The starting design was a nanobody (VHH) modelled against a YlxR domain-containing protein from Prochlorococcus. All structures and binding outcomes described here were computed predictions, not measurements.

Target sequence: MIQQRPVLRICISCRKTYDRKNLLKITKDHKQGIMFHKGMGRSAYICKSNKCYSDSKIKKKLQKALKTFLEPQFIEIFEKEITSYNDYPIEGI

Starting nanobody: QVQLQESGGGLVQAGGSLRLSCAVSGITISRYLFYWYRQAPGKQRELVAIIGTAGVTAYADSAKGRFTISRDNTKNTVYLQMDNLKPEDTAVYYCNADNRYGDYWGQGTQVTVSS

Predicted structure:
Amino acid sequence: MIQQRPVLRICISCRKTYDRKNLLKITKDHKQGIMFHKGMGRSAYICKSNKCYSDSKIKKKLQKALKTFLEPQFIEIFEKEITSYNDYPIEGI
Amino acid sequence: QVQLQESGGGLVQAGGSLRLSCAVSGITISRYLFYWYRQAPGKQRELVAIIGTAGVTAYADSAKGRFTISRDNTKNTVYLQMDNLKPEDTAVYYCNADNRYGDYWGQGTQVTVSS
């Protein structure tokens, strides 16, 4: 039996390592712009910890990690998604 | 089997309006972000609009002030209202739903804006 290894990423807020599946991903796709959960290019990851939700420096950390300015509308989507997050879509229901 | 089916495209004169619909089956849309993308012949696919699970919206510069993305969770449908259409809006428009576990695409609907 071949066991798949988890893909590990560092949360930009707490700097702890998590399975990527447990992190919110935001990407600066060089062709399509800002994307969530997908995309090719510079990416940043944040865990669903209360400490990381309330990180007052999260906008600065995201912009530095993505090497881009983030318009307020994208920051607002990001903040709402991290606080109102649903972990698992039930396909077929 | 998750399906996203776009509709509402067609031929329209410049200055006109169209409302695109993205009817979704196989998932409940309330837990997904939705995007509209468009792709003109010979060009790269580009973002038009995003709507988050909490209803917050974002638009590409080319769409701001003219296009409105919305969702109706009771009808399991996402919309793109396109007003003051221009010939450069001519493209295939794609509905996309994603979250951390799923990334689903429709087959697209053609919008053609004549001058």

Numbering runs sequentially along each chain, and residues are the nanobody's unless assigned to the target. CDR2 lay along a helix, with Ile50, Val56 and Ala58 covering a patch around target Phe74 and Ile77. In CDR1, Leu33 and Tyr35 met a strand at target Phe36, while Asp98 in CDR3 paired with target Lys38.

## Round 1: positions 53 and 99

Thr53Leu with Asn99Arg was predicted to destabilize the complex greatly, leaving no reliable pose. Thr53 had hydrogen-bonded to target Glu81, whereas Asn99 only grazed target His37. Losing a hydroxyl beside the carboxylate may have mattered, but the substitutions were not separated.

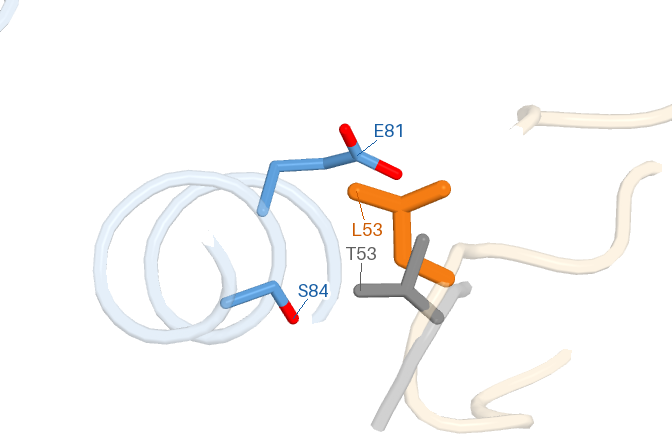
Thr53Leu beside target Glu81 and Ser84, with the old side chain gray, the new one orange and target residues blue. Throughout, dashed lines are the polar contacts of just the one model drawn; the discussion ignores those that don't recur across predictions.

## Round 2: positions 50 and 98

Ile50Leu and Asp98Trp were expected to reduce affinity sharply. The nanobody could not be placed confidently. Leucine changed the branching of a side chain that had fitted against target Phe74 and Ile77, while bulky tryptophan could not keep the salt bridge to target Lys38.

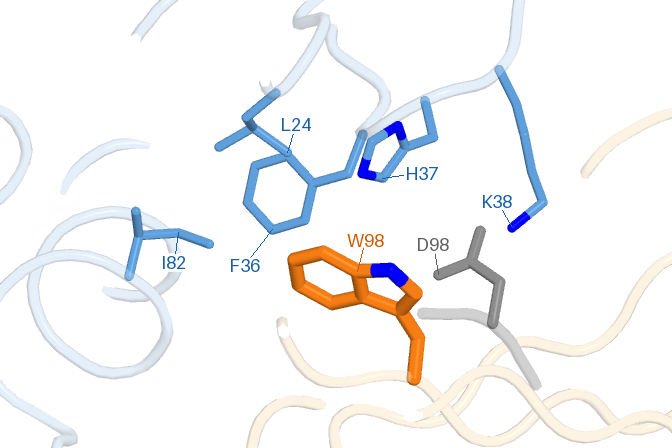
Asp98Trp near target Phe36, His37 and Lys38.

## Round 3: positions 54 and 58

Ala54Arg plus Ala58Asp was predicted to be strongly deleterious, with an uncertain binding mode. Ala54 had been peripheral, but Ala58 rested on target Gln73 and Phe74, where burying a carboxylate would probably be costly.

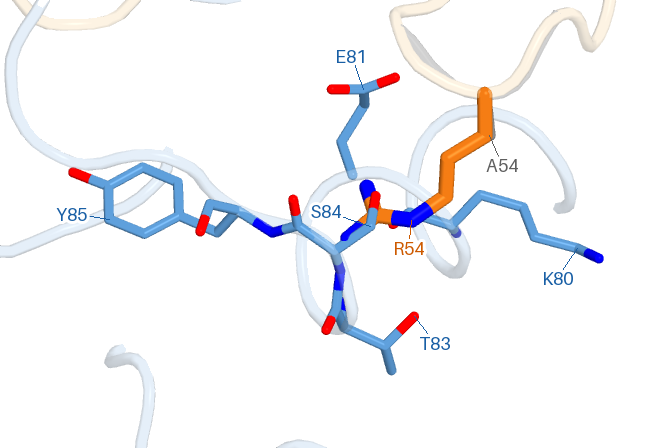
Ala54Arg, overlaid on the earlier pose, near target Lys80, Glu81 and Ser84.

## Round 4: positions 31 and 34

Arg31Tyr and Phe34Tyr were expected to enhance affinity, and both entered the baseline. Arg31 had scarcely reached the target's C-terminal loop, whereas Tyr31 lay against its Tyr88, Pro89 and Glu91. Thr28 and Tyr32 gained hydrogen bonds to target Glu91, and Leu47 a backbone bond to target Gln32. The new ring plausibly steadied the loop, although position 34, without a persistent contact in either form, could have helped indirectly.

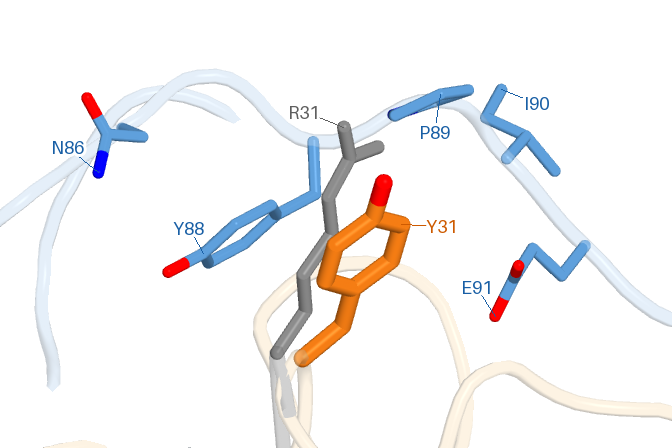
Arg31Tyr beside target Tyr88, Pro89 and Glu91.

## Round 5: positions 56 and 101

Val56Ala with Tyr101Asn was predicted to be roughly neutral, so the baseline stood. The smaller residues kept the same partners: Ala56 still touched target Glu76 and Ile77, and Asn101 still met target Ile90, adding a hydrogen bond to the backbone of target Tyr88.

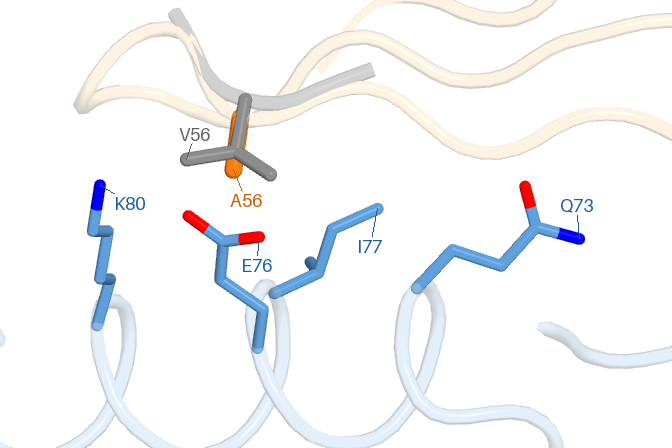
Val56Ala beside target Glu76 and Ile77.

## Round 6: positions 27 and 33

Ile27Ala and Leu33Phe were predicted to destabilize the complex. Alanine gave up most of the packing against target Glu91. Phenylalanine kept leucine's partners and added target His37 and Ile77, yet Leu47 and Tyr104 lost hydrogen bonds to the target backbone, suggesting a disturbed fit.

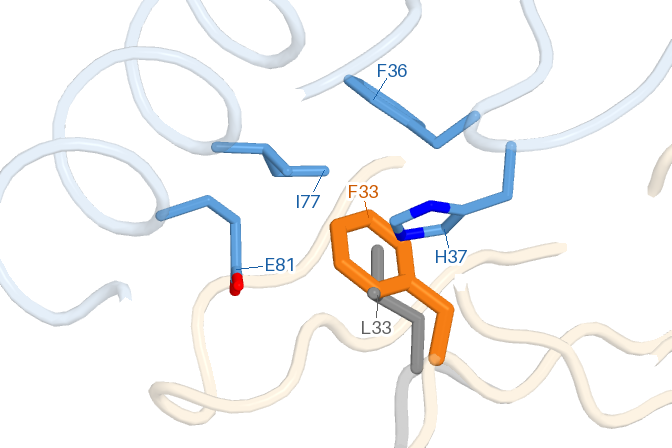
Leu33Phe among target Phe36, His37, Ile77 and Glu81.

## Round 7: positions 98 and 101

Asp98Asn with Tyr101Asn was predicted to be beneficial and became the baseline. Position 98 traded its salt bridge with target Lys38 for a hydrogen bond to the backbone of target Phe36; an amide, unlike a carboxylate, can donate such bonds. Asn101 stayed against target Ile90. Arg100 also shifted, escaping the like charge of target Lys48 but losing a salt bridge to target Asp87. Round 5 hints that Asp98Asn mattered more, without isolating it.

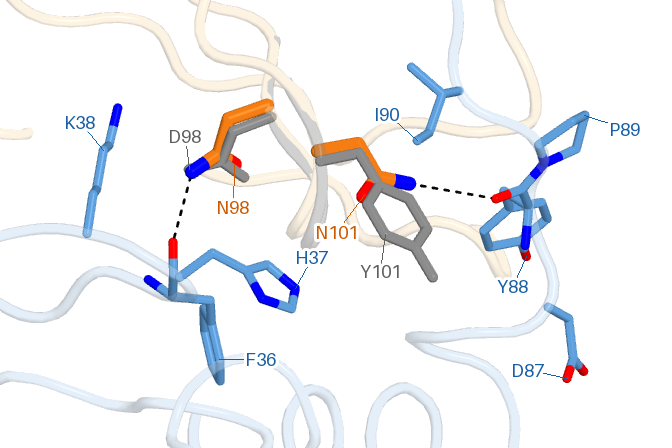
Asp98Asn and Tyr101Asn near target Phe36, Lys38 and Ile90.

## Round 8: positions 28 and 100

For Thr28His with Arg100Ser, a large reduction in affinity was expected. Histidine lost both of threonine's hydrogen bonds to target Glu91. Serine, much shorter than arginine, surrendered the bond to the backbone of target Lys21 and most packing against target His37, Tyr85 and Asn86.

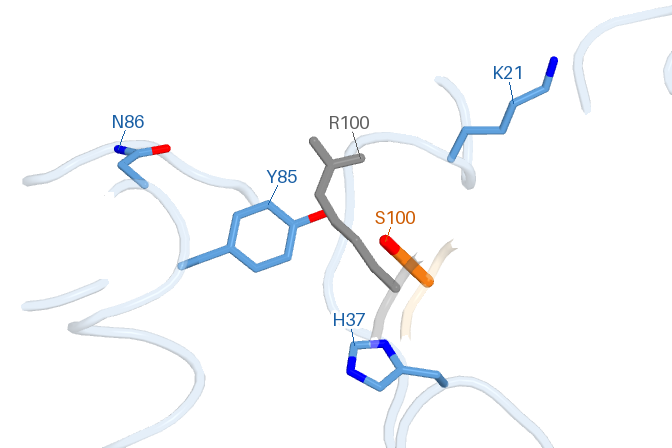
Arg100Ser near target Lys21, His37, Tyr85 and Asn86.

## Round 9: positions 32 and 33

Tyr32Ser and Leu33Tyr were predicted to be highly deleterious. Tyr33 added a hydrogen bond to target Glu81, but positions 32 and 28 both released target Glu91. The new bond apparently could not compensate.

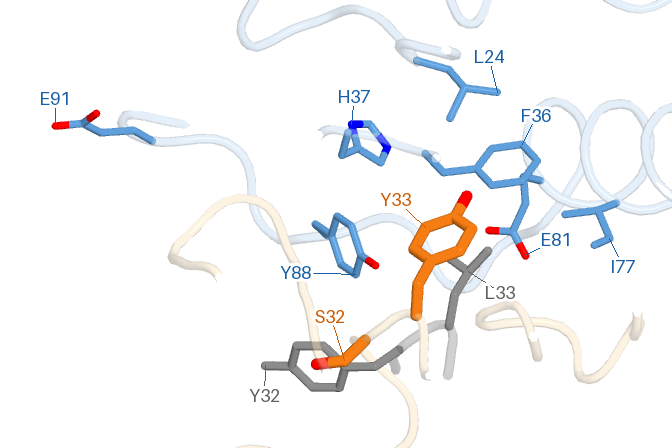
Leu33Tyr and Tyr32Ser near target Phe36, Glu81 and Glu91.

## Round 10: positions 33 and 59

Leu33Ala plus Tyr59Arg was predicted to destabilize the complex severely, and no dependable pose emerged. Alanine may have left a gap against target Phe36. Tyr59 had bonded to target Gln73 through its backbone, so that contact says little about arginine's effect.

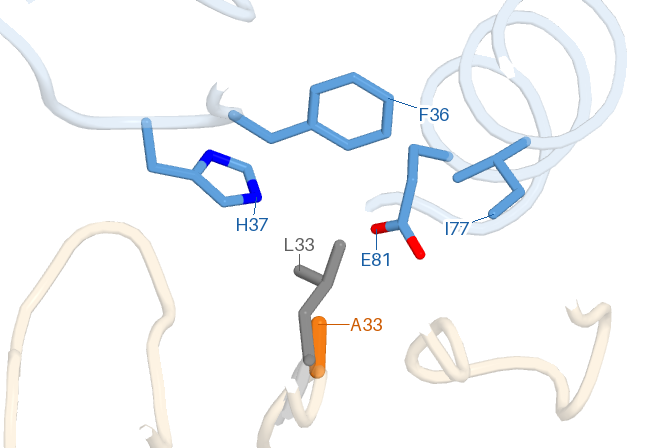
Leu33Ala near target Phe36, Ile77 and Glu81.

## Round 11: positions 31 and 54

Tyr31Arg and Ala54Gly were expected to reduce affinity greatly. Arginine retained target Tyr88 but lost target Pro89 and Glu91, glycine no longer reached target Lys80, and Tyr32 lost its hydrogen bond. This was consistent with a useful ring at position 31, though glycine may have shared the blame.

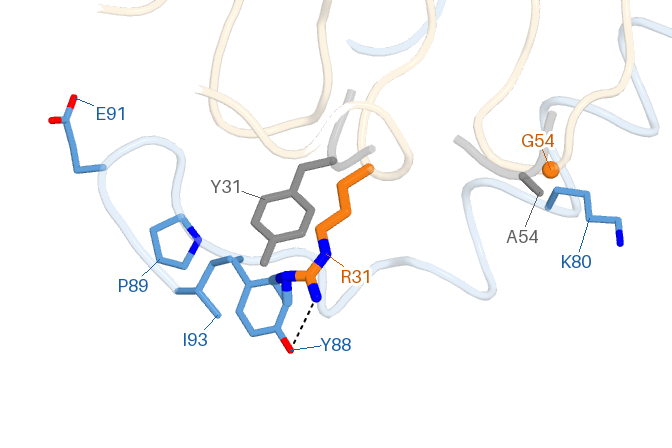
Tyr31Arg and Ala54Gly near target Lys80, Tyr88, Pro89 and Glu91.

## Round 12: positions 54 and 104

Ala54Gln and Tyr104Trp were predicted to stabilize the complex and were carried forward. Glutamine kept the contact with target Lys80, and its longer, polar side chain hydrogen-bonded to target Tyr88. Tryptophan replaced a bond to the backbone of target Glu91 with packing against target Gly92. Either change could account for the gain.

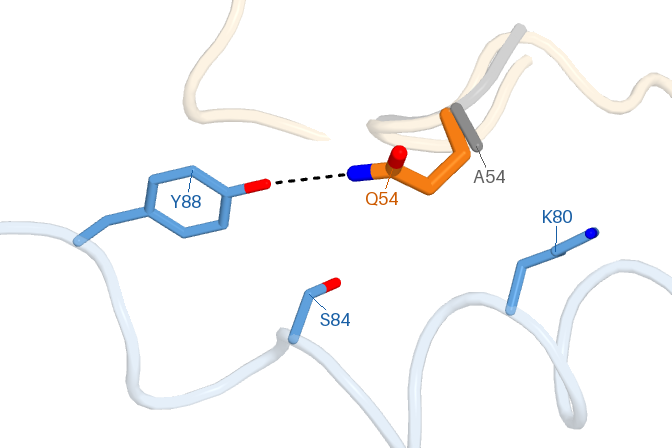
Ala54Gln beside target Lys80, Ser84 and Tyr88.

## Round 13: positions 32 and 50

With Tyr32Leu and Ile50Tyr, the prediction was strongly deleterious and the pose unresolved. Leucine lacked the hydroxyl to bond with target Glu91, and tyrosine may have crowded the site isoleucine had filled beside target Phe74 and Ile77.

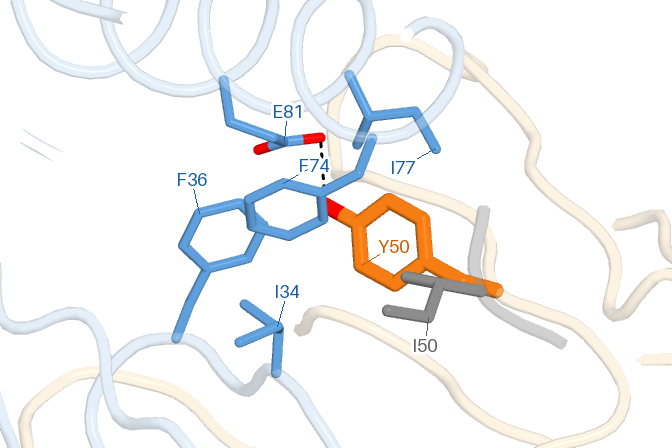
Ile50Tyr near target Phe36, Phe74 and Ile77.

## Round 14: positions 32 and 104

Tyr32Arg with Trp104Val was expected to reduce affinity steeply. Arginine turned the hydrogen bond with target Glu91 into a salt bridge, but Thr28 lost its bonds to that residue, and neither Val104 nor Val2 held target Gly92. Charge pairing seemingly could not replace the broader grip.

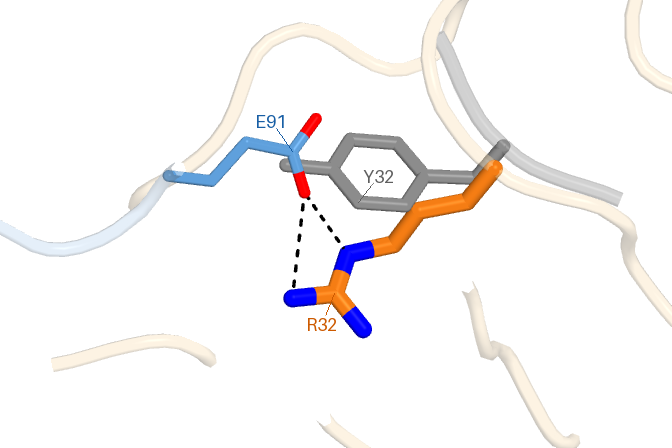
Tyr32Arg beside target Glu91.

## Round 15: positions 27 and 101

Ile27Thr and Asn101Leu were predicted to destabilize the complex greatly. Thr27 hydrogen-bonded to target Glu91, which isoleucine had only brushed, while Leu101 kept the contact with target Ile90. However, Thr28 and Val2 lost their contacts with this loop, perhaps outweighing the added bond.

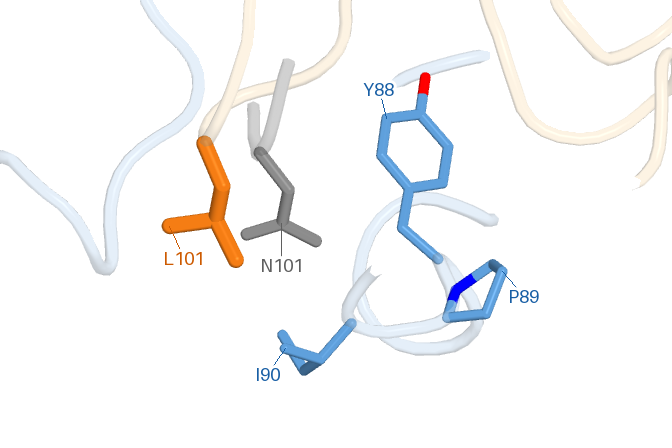
Asn101Leu near target Tyr88, Pro89 and Ile90.

## Round 16: positions 27 and 99

Ile27Val plus Asn99Asp was predicted to be deleterious. Both positions had been marginal, and their own contacts explain little: Val27 lost touch with the target, and Asp99 still skimmed target His37. The cost may have been indirect, since Thr28 and Val2 again lost their hold.

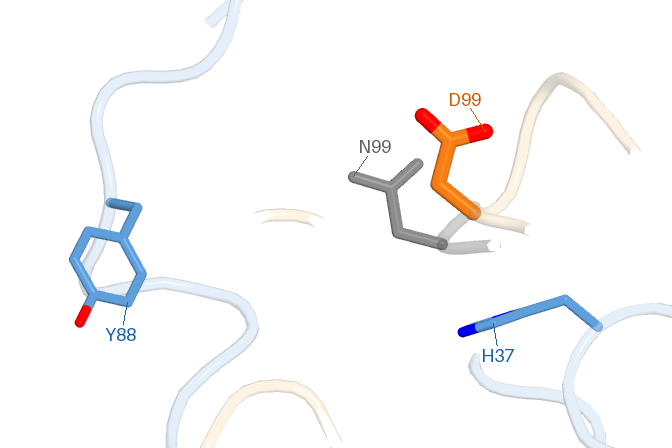
Asn99Asp near target His37 and Tyr88.

## Round 17: positions 35 and 56

Tyr35Arg and Val56Phe were expected to reduce affinity drastically, and the nanobody docked differently. Tyr35 had engaged target Met35, Lys38 and the Phe36 backbone; arginine merely grazed target Tyr85. Phe56 kept target Glu76 but lost target Ile77. A positive charge beside the target's Lys38 may have been unwelcome.

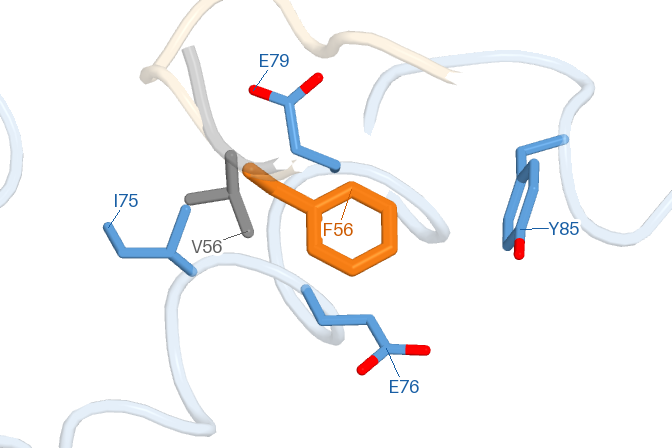
Val56Phe, with the earlier binder overlaid on the variant's pose, near target Ile75, Glu76 and Glu79.

## Round 18: positions 35 and 100

For Tyr35Phe with Arg100Pro, strong destabilization was predicted. Phenylalanine touched target Phe36 but had no hydroxyl for its backbone, and Asn98 lost its bond there too. Proline stayed against target His37 and Tyr85 while forfeiting the bond to target Lys21. Packing alone appeared insufficient.

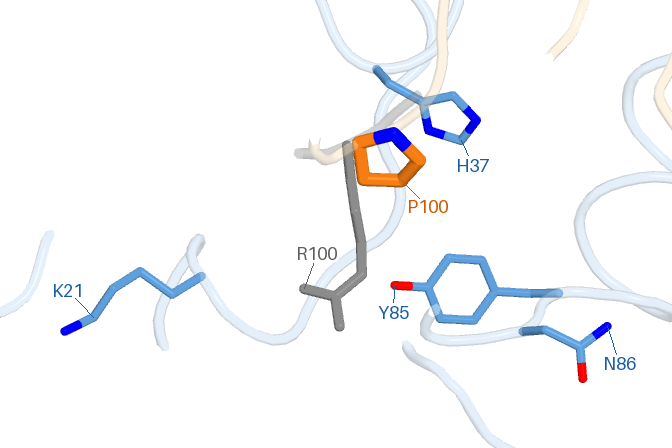
Arg100Pro near target Lys21, His37, Tyr85 and Asn86.

## The resulting design

The best design was the baseline from round 12, carrying Arg31Tyr, Phe34Tyr, Ala54Gln, Asp98Asn, Tyr101Asn and Tyr104Trp. Its interface was confidently modelled, and its predicted binding was far better than at the start.

Final nanobody: QVQLQESGGGLVQAGGSLRLSCAVSGITISYYLYYWYRQAPGKQRELVAIIGTQGVTAYADSAKGRFTISRDNTKNTVYLQMDNLKPEDTAVYYCNANNRNGDWWGQGTQVTVSS

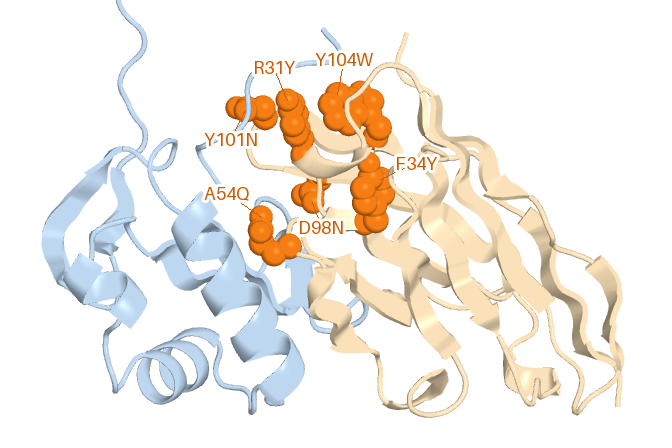
The final complex, with the target pale blue, the nanobody pale orange and side chains that differ from the start as orange spheres.

Because substitutions came in pairs, preferences at single positions remain inferences. The predictions favored a broad hold on the target's C-terminal loop: aromatic rings at nanobody positions 31 and 104, Thr28 and Tyr32 bonding to target Glu91, and Gln54 reaching target Tyr88. They also favored side chains that hydrogen-bond to the target backbone, namely the Tyr35 hydroxyl, the Asn98 amide and the long Arg100. Around the helix, they preferred aliphatic Leu33 and Ile50, a small Ala58, and Thr53 facing target Glu81.

The changes to avoid, by these predictions, were resizing position 33, reshaping position 50, placing charge at 35 or 58, and shortening Ile27. Every variant seen to lose the bonds between Thr28 and target Glu91 was predicted to bind less well, whatever contacts it gained.